# An antibody Fv against a RelE/StbE toxin

The target was a RelE/StbE replicon stabilization toxin, a member of a family found in bacterial toxin–antitoxin systems.

Target sequence: MEITPLSDFQIAETQTFQKAKTKLDDKLYKKITNIAYPQLRINPFFGHNIKKLKGEFEGVYRYRFGNYRLFYTIEKEKIIVAILDIKHRQKAYD

Starting Fv: VH: QVQLVQSGAEVKKPGASVKVSCKASGYTFTYHDMNWVRQAPRQGLEWMGIIDPDVGYYRYAQKFKDRVTMTRDTSTSTVYMELSSLRSEDTAVYYCARADNYDGWLKLEYWGQGTLVTVSS VL: DIVMTQTPLSLSVTPGQPASISCRSSESLLDYDGEILLYWYLHKPGQPPQLLIYLASNRASGVPDRFSGSGSGTDFTLKISRVEAEDVGVYYCMQAYQLSLTFGGGTKVEIK

Structure prediction before any mutation:
Amino acid sequence: MEITPLSDFQIAETQTFQKAKTKLDDKLYKKITNIAYPQLRINPFFGHNIKKLKGEFEGVYRYRFGNYRLFYTIEKEKIIVAILDIKHRQKAYD
Amino acid sequence: QVQLVQSGAEVKKPGASVKVSCKASGYTFTYHDMNWVRQAPRQGLEWMGIIDPDVGYYRYAQKFKDRVTMTRDTSTSTVYMELSSLRSEDTAVYYCARADNYDGWLKLEYWGQGTLVTVSS
Amino acid sequence: DIVMTQTPLSLSVTPGQPASISCRSSESLLDYDGEILLYWYLHKPGQPPQLLIYLASNRASGVPDRFSGSGSGTDFTLKISRVEAEDVGVYYCMQAYQLSLTFGGGTKVEIK
């Protein structure tokens, strides 16, 4: 199965992420939407800042972004990237 | 003791296809992406594509997208690269190369021994 | 695709003397986190390529300290402080900033 879809992935922010983002400053969220989301829309599977998690977090991906880690899953049949959470690197894997 | 062991040399005629295998051992096969890189005689290294062996997703270099197919068999920890419509300029040594860094660094630290494919009329 | 340009095409070096190889990228390889997504490989005759330097300046495991990498944005250098006979081969830079991964054209290092 190819990973070259006919259209870009859609970003869907989960309720957990919506709560987390109310605690982010506006500059950080703007950088997420202007830098991370465009990359994830085109290719959520491969990138120098993308890690596929193992073990109890299997199926979850992590996008590294400064001191923050953005966590997401991919609903490939629906062409959706579901944004789960964002954490500071010091607390990302607690 | 990561090892990547490739299938043997092949001689093909123009217009044929070749399928090269790369059997991985010494690590969890589905945790690391596999790349294919080739080198034609007196030429440099050329990246052909990448496959995620867990889900089978891939991305090919534009030059090869219409002729290359990358697949895997998780039961044998083996990836495959098939190149169709062969030409004499496809004569090269073909390498599989594992990205050693699962945390998003696409460095190619482990390489197979190479497979010579010769295309001659 | 990001074009990688290496100079010189070849070097002939007296054993024990230094060597310097230049690599230039058509776009910046600096990511948001300040990492430089540039790699150096050595391809010796009869062997697969081997990783020498990752992220512009870090030596891979088992690589002697006579190899060093440096550079910024689009301009990168690999230095060998004292060339030895075992260093003969073709050196390649590679960018991993984006797919497709792309290599420089190579620099052949020979002993004089």

Binder residues carry the prefix H: (heavy chain) or L: (light chain), and target residues have none. Numbering is sequential along each chain and follows no antibody scheme.

The site included the target's N-terminal segment, M1 to P5, and a loop bearing F45, F46 and H48. It also held many charged residues, among them K51, K52, K54, E58, R64 and K76. All structures and binding outcomes here were computed, and none was measured in an assay. Each variant was compared with the parent sequence, meaning the best design up to that point.

## Side chains across the binding loops

The mutation H:I50L moved the branch point of an aliphatic side chain in CDR-H2. The starting Fv could not be placed reliably on the target, so none of its residues had known contacts. With H:I50L, the binder was predicted to grip the target worse. Its placement remained uncertain, leaving no structural explanation, and isoleucine stayed.

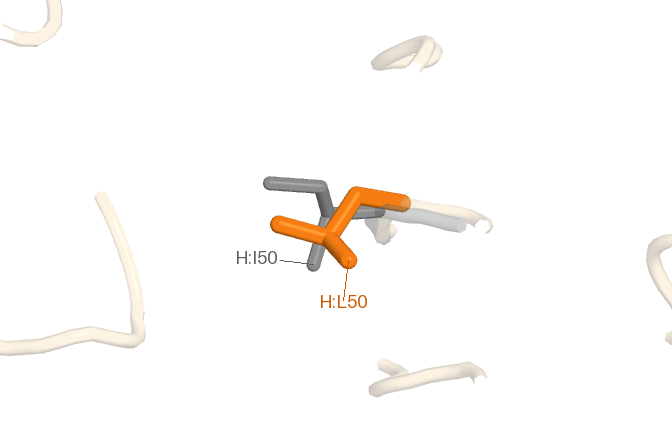
H:I50L, with the old binder laid onto the new pose, the old side chain gray and the new one orange; target residues, blue in close-ups, are too distant to appear. Here and below, any dashes link polar atoms that lie close in one sampled model; only those that persist from model to model count as bonds in the text.

H:Y57W, also in CDR-H2, exchanged a phenol ring for a larger indole. This variant lost predicted affinity. It gave no dependable complex to interpret and was set aside.

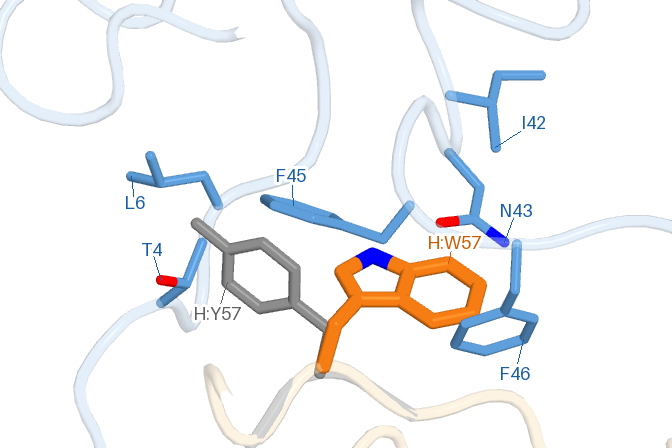
H:Y57W, with the old binder laid onto the new pose, near target T4, N43, F45 and F46.

H:G104L put a hydrophobic side chain in place of a CDR-H3 glycine. Computed affinity decreased relative to the parent sequence, so glycine was retained. The binding geometry was again unresolved.

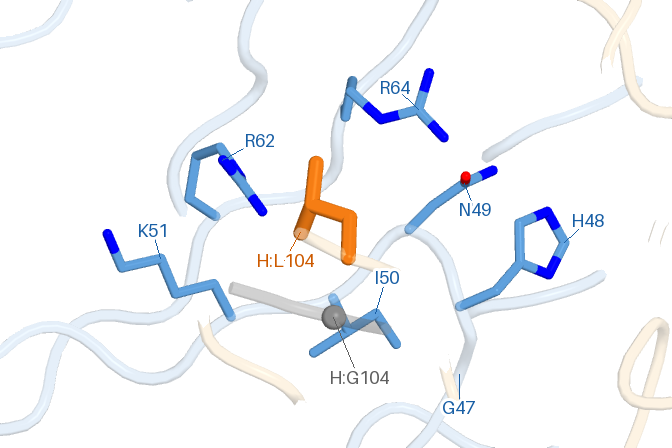
H:G104L beside target H48, I50, K51, R62 and R64.

H:Y31W enlarged an aromatic residue in CDR-H1 and removed its hydroxyl. In modelled binding, the variant was impaired, and it was dropped. Without trustworthy contacts, the effects of added bulk and the missing hydroxyl could not be separated.

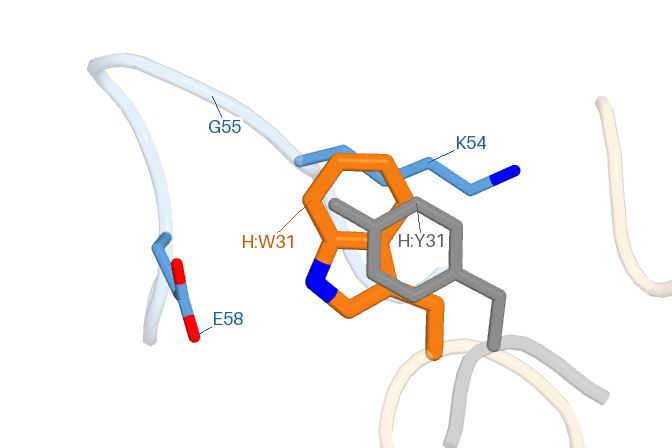
H:Y31W beside target K54, G55 and E58.

L:Y97P replaced a CDR-L3 tyrosine with proline, which restricts the backbone and lacks an amide hydrogen. The predicted effect on binding was negative. No reliable structure showed why, and the starting Fv remained the parent sequence.

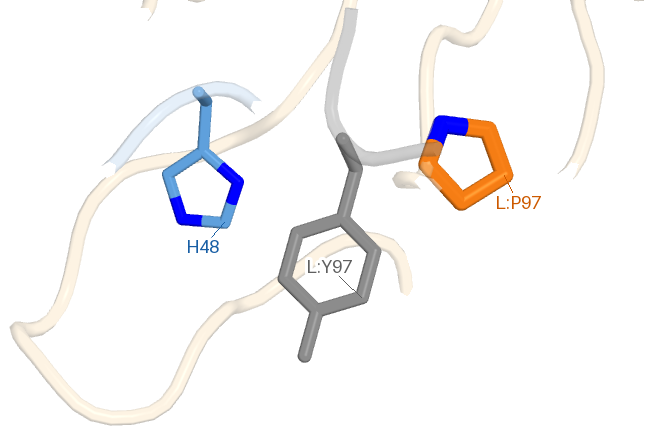
L:Y97P beside target H48.

## The target's N terminus and aromatic loop

H:Y57V substituted a small, β-branched side chain for the CDR-H2 tyrosine, whose partners were unknown. With this mutation, the binder was predicted to grip the target better, and the variant became the parent sequence. The complex was now well defined, with H:V57 nestled against target I3, F45 and F46. A compact nonpolar group probably fitted this hydrophobic patch where tyrosine and tryptophan were too large.

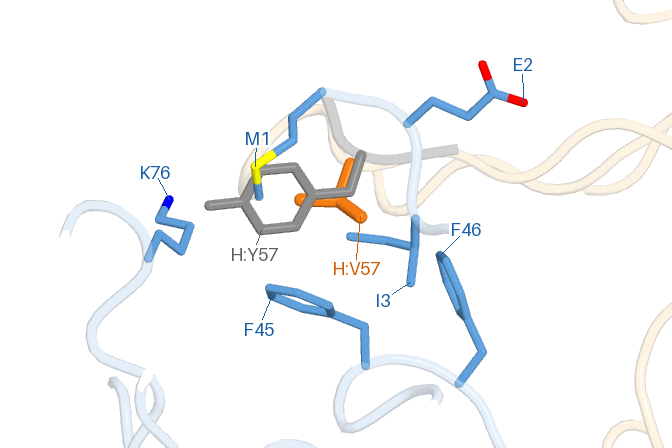
H:Y57V among target I3, F45, F46 and K76.

H:Y58D changed the adjacent tyrosine, which lay against target M1 and E2 and formed backbone-to-backbone hydrogen bonds with M1 and I3. The variant roughly kept its predicted affinity and was not adopted. Aspartate lost those contacts and only grazed F46, while H:V57 traded I3 for K76. The pairing with the N terminus thus appeared dispensable, or else the rearrangement compensated for it.

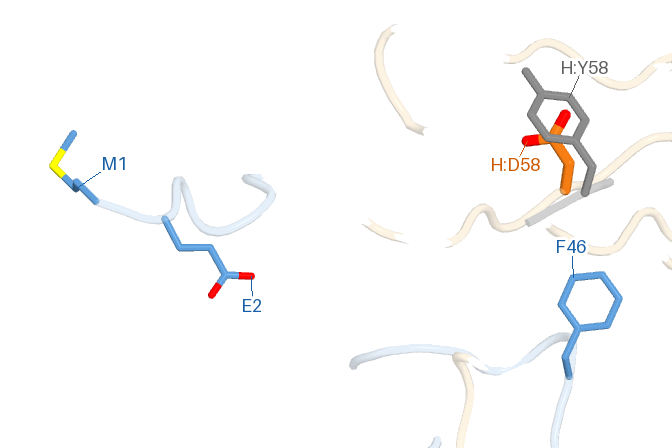
H:Y58D beside target M1, E2 and F46.

L:A96G removed a methyl group from a CDR-L3 residue in marginal contact with target H48. Computed affinity was essentially maintained, and the parent sequence stood. Glycine brushed H48 just as lightly, suggesting that the methyl contributed little. Elsewhere, H:Y102 settled against K51 without evident benefit.

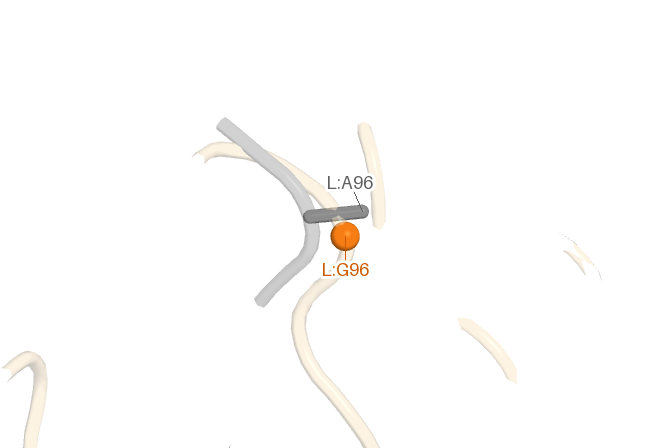
L:A96G, with no target residue near enough to be drawn.

H:V57L added a carbon to the side chain lodged against target I3, F45 and F46. Modelled binding was severely impaired, and the Fv no longer had a dependable position on the target. Since valine had now outperformed leucine as well as the aromatics, hydrophobicity alone seemed insufficient. The patch probably required a short or β-branched shape, and valine was kept.

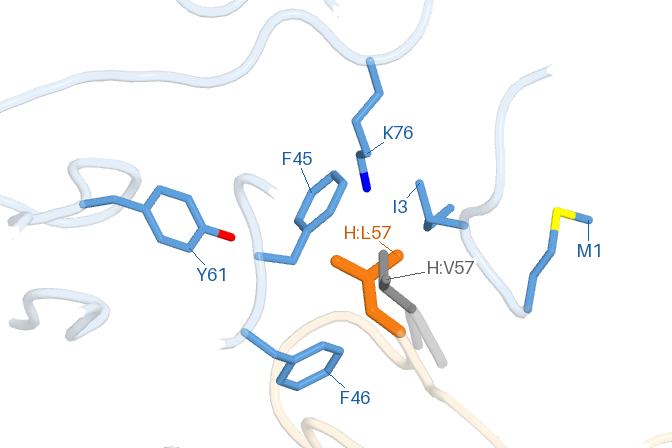
H:V57L among target I3, F45, F46, Y61 and K76.

## CDR-H3 and the basic surface

H:Y102E placed an acid at a CDR-H3 position whose tyrosine hydrogen-bonded through its backbone to target K51. The predicted effect on binding was positive, and the mutation was carried forward. Glutamate preserved that bond and added a salt bridge to K54. The gain plausibly came from pairing a previously idle side-chain position with a nearby positive charge.

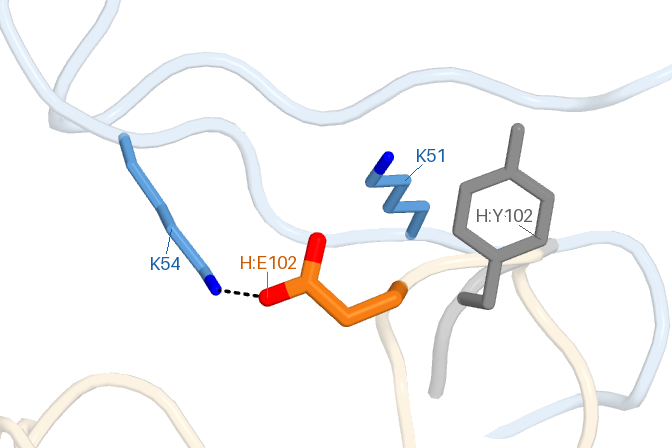
H:Y102E beside target K51 and K54.

H:G104E introduced another acid, replacing a glycine that skimmed target H48, N49, I50, K51 and R62. With it, the binder was expected to grip about as well as before, and glycine stayed. Glutamate formed salt bridges with R62 and R64, but H:V55 lost its contact with F45. That loss, or the cost of desolvating the charge and giving up glycine's flexibility, may have offset the new pairs.

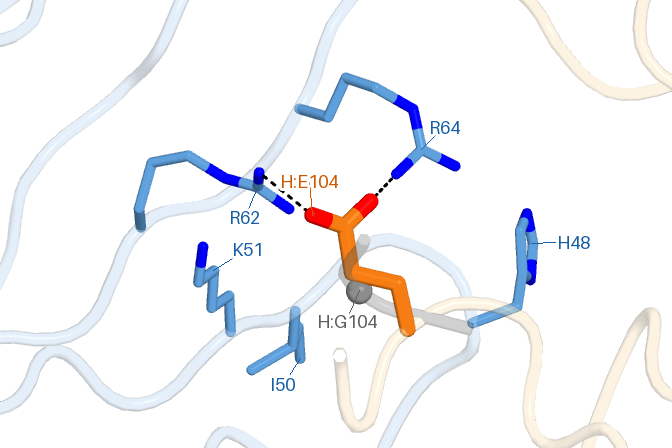
H:G104E among target H48, I50, K51, R62 and R64.

## The light chain at F46 and H48

L:L99V shortened a CDR-L3 side chain that rested on target F46. The variant gained predicted affinity and became the parent sequence. Valine still reached F46, and H:R59 acquired a contact with P5. The smaller residue may have let the neighbouring heavy chain seat more closely, an indirect benefit.

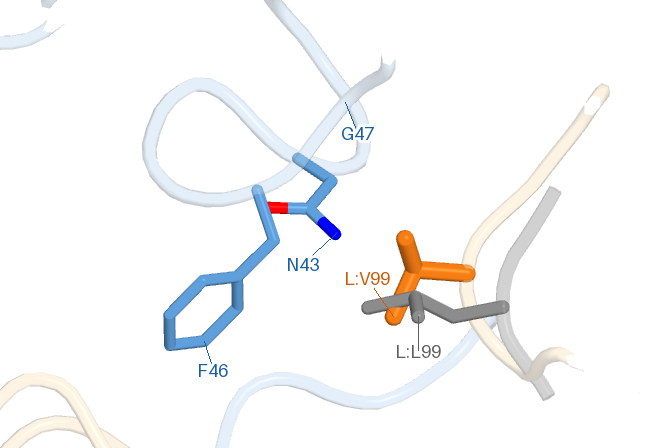
L:L99V beside target N43, F46 and G47.

L:L37H put a polar imidazole in place of a CDR-L1 leucine that leaned on target H48. Computed affinity decreased, so leucine was retained. Histidine also met H48, and L:D33 gained packing against R64. However, H:R59 parted from P5, H:W105 from R64 and H:L106 from H48. Leucine probably supported the surrounding fit better than the flat, polar ring did.

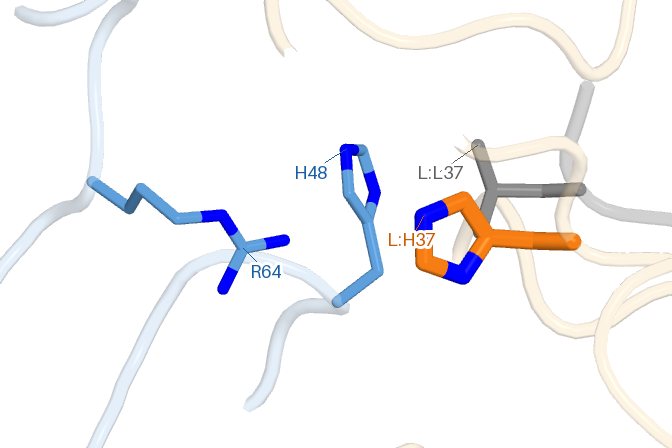
L:L37H beside target H48 and R64.

## CDR-H2 between F45 and E58

H:V55M lengthened a residue that touched target F45 and hydrogen-bonded through its backbone to K76. Modelled binding was improved, and methionine was carried forward. It kept both interactions and also packed against K76, as H:V57 now did. H:Y31 gained a hydrogen bond to E58, while H:D54 lost both its salt bridge to K52 and its unfavourable closeness to E58. Methionine's flexible reach likely helped, although relief of that repulsion may also have contributed.

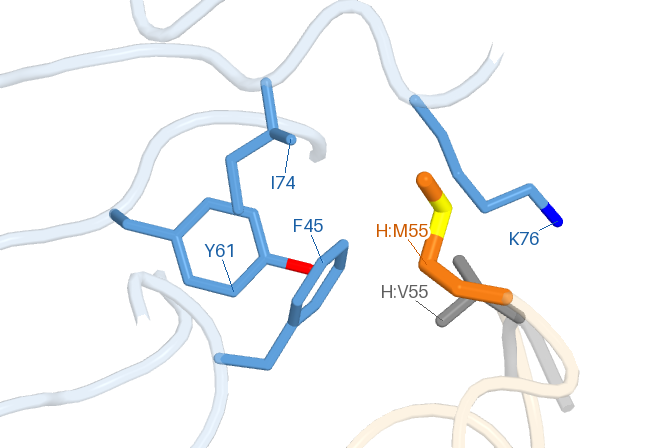
H:V55M among target F45, Y61, I74 and K76.

H:D54Y replaced the adjacent aspartate, by then only just in contact with target K52, with a neutral aromatic residue. The predicted effect on binding was about neutral, and the parent sequence was kept. Tyrosine lay against E58 and G59, and H:D33 formed a salt bridge with K52. H:Y31 switched its hydrogen bond from E58 to the backbone of G55. The two arrangements were apparently of similar worth.

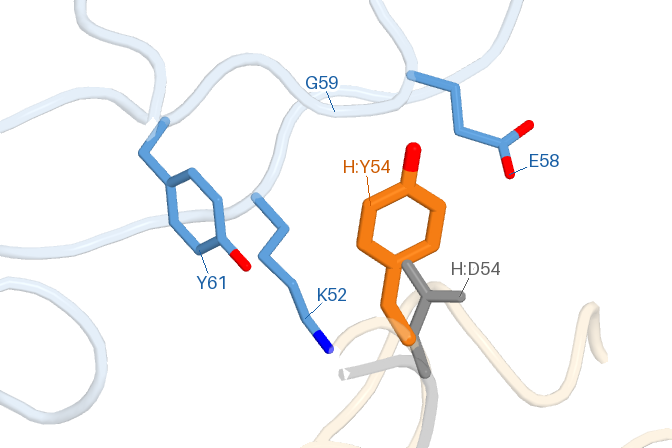
H:D54Y among target K52, E58, G59 and Y61.

## The interface as a whole

The best design carried H:V55M + H:Y57V + H:Y102E + L:L99V. Its predicted binding was far better than that of the starting Fv, and its interface was modelled with confidence.

Final Fv: VH: QVQLVQSGAEVKKPGASVKVSCKASGYTFTYHDMNWVRQAPRQGLEWMGIIDPDMGVYRYAQKFKDRVTMTRDTSTSTVYMELSSLRSEDTAVYYCARADNEDGWLKLEYWGQGTLVTVSS VL: DIVMTQTPLSLSVTPGQPASISCRSSESLLDYDGEILLYWYLHKPGQPPQLLIYLASNRASGVPDRFSGSGSGTDFTLKISRVEAEDVGVYYCMQAYQVSLTFGGGTKVEIK

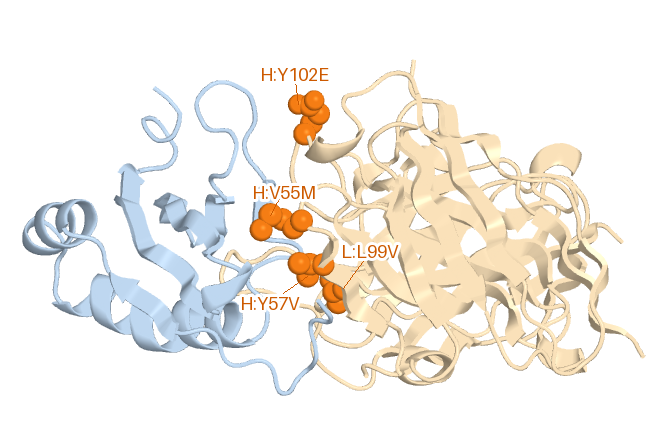
The final complex, with the target pale blue, the binder pale orange and the side chains that differ from the start as orange spheres.

The predictions favored close nonpolar packing around target F45 and F46: compact valines at H:57 and L:99, a longer, flexible methionine at H:55, and isoleucine at H:50. Target H48 was flanked by L:L37, H:W105 and H:L106, while L:Y32, which was never varied, covered K31, I35, F65 and G66.

On the basic surface they favored glutamate at H:102, facing K54, alongside the untested pairings of H:D52 with K52 and of L:D31 and L:D33 with R64. Extra salt bridges from H:104 brought no predicted gain, and H:54, H:58 and L:96 tolerated the substitutions tried.

Above all, the predictions argued against leucine or an aromatic ring at H:57, and they also disfavored histidine at L:37. Leucine at H:50 or H:104, tryptophan at H:31 and proline at L:97 looked worth avoiding too, although these were tried only in the starting Fv, whose placement was uncertain.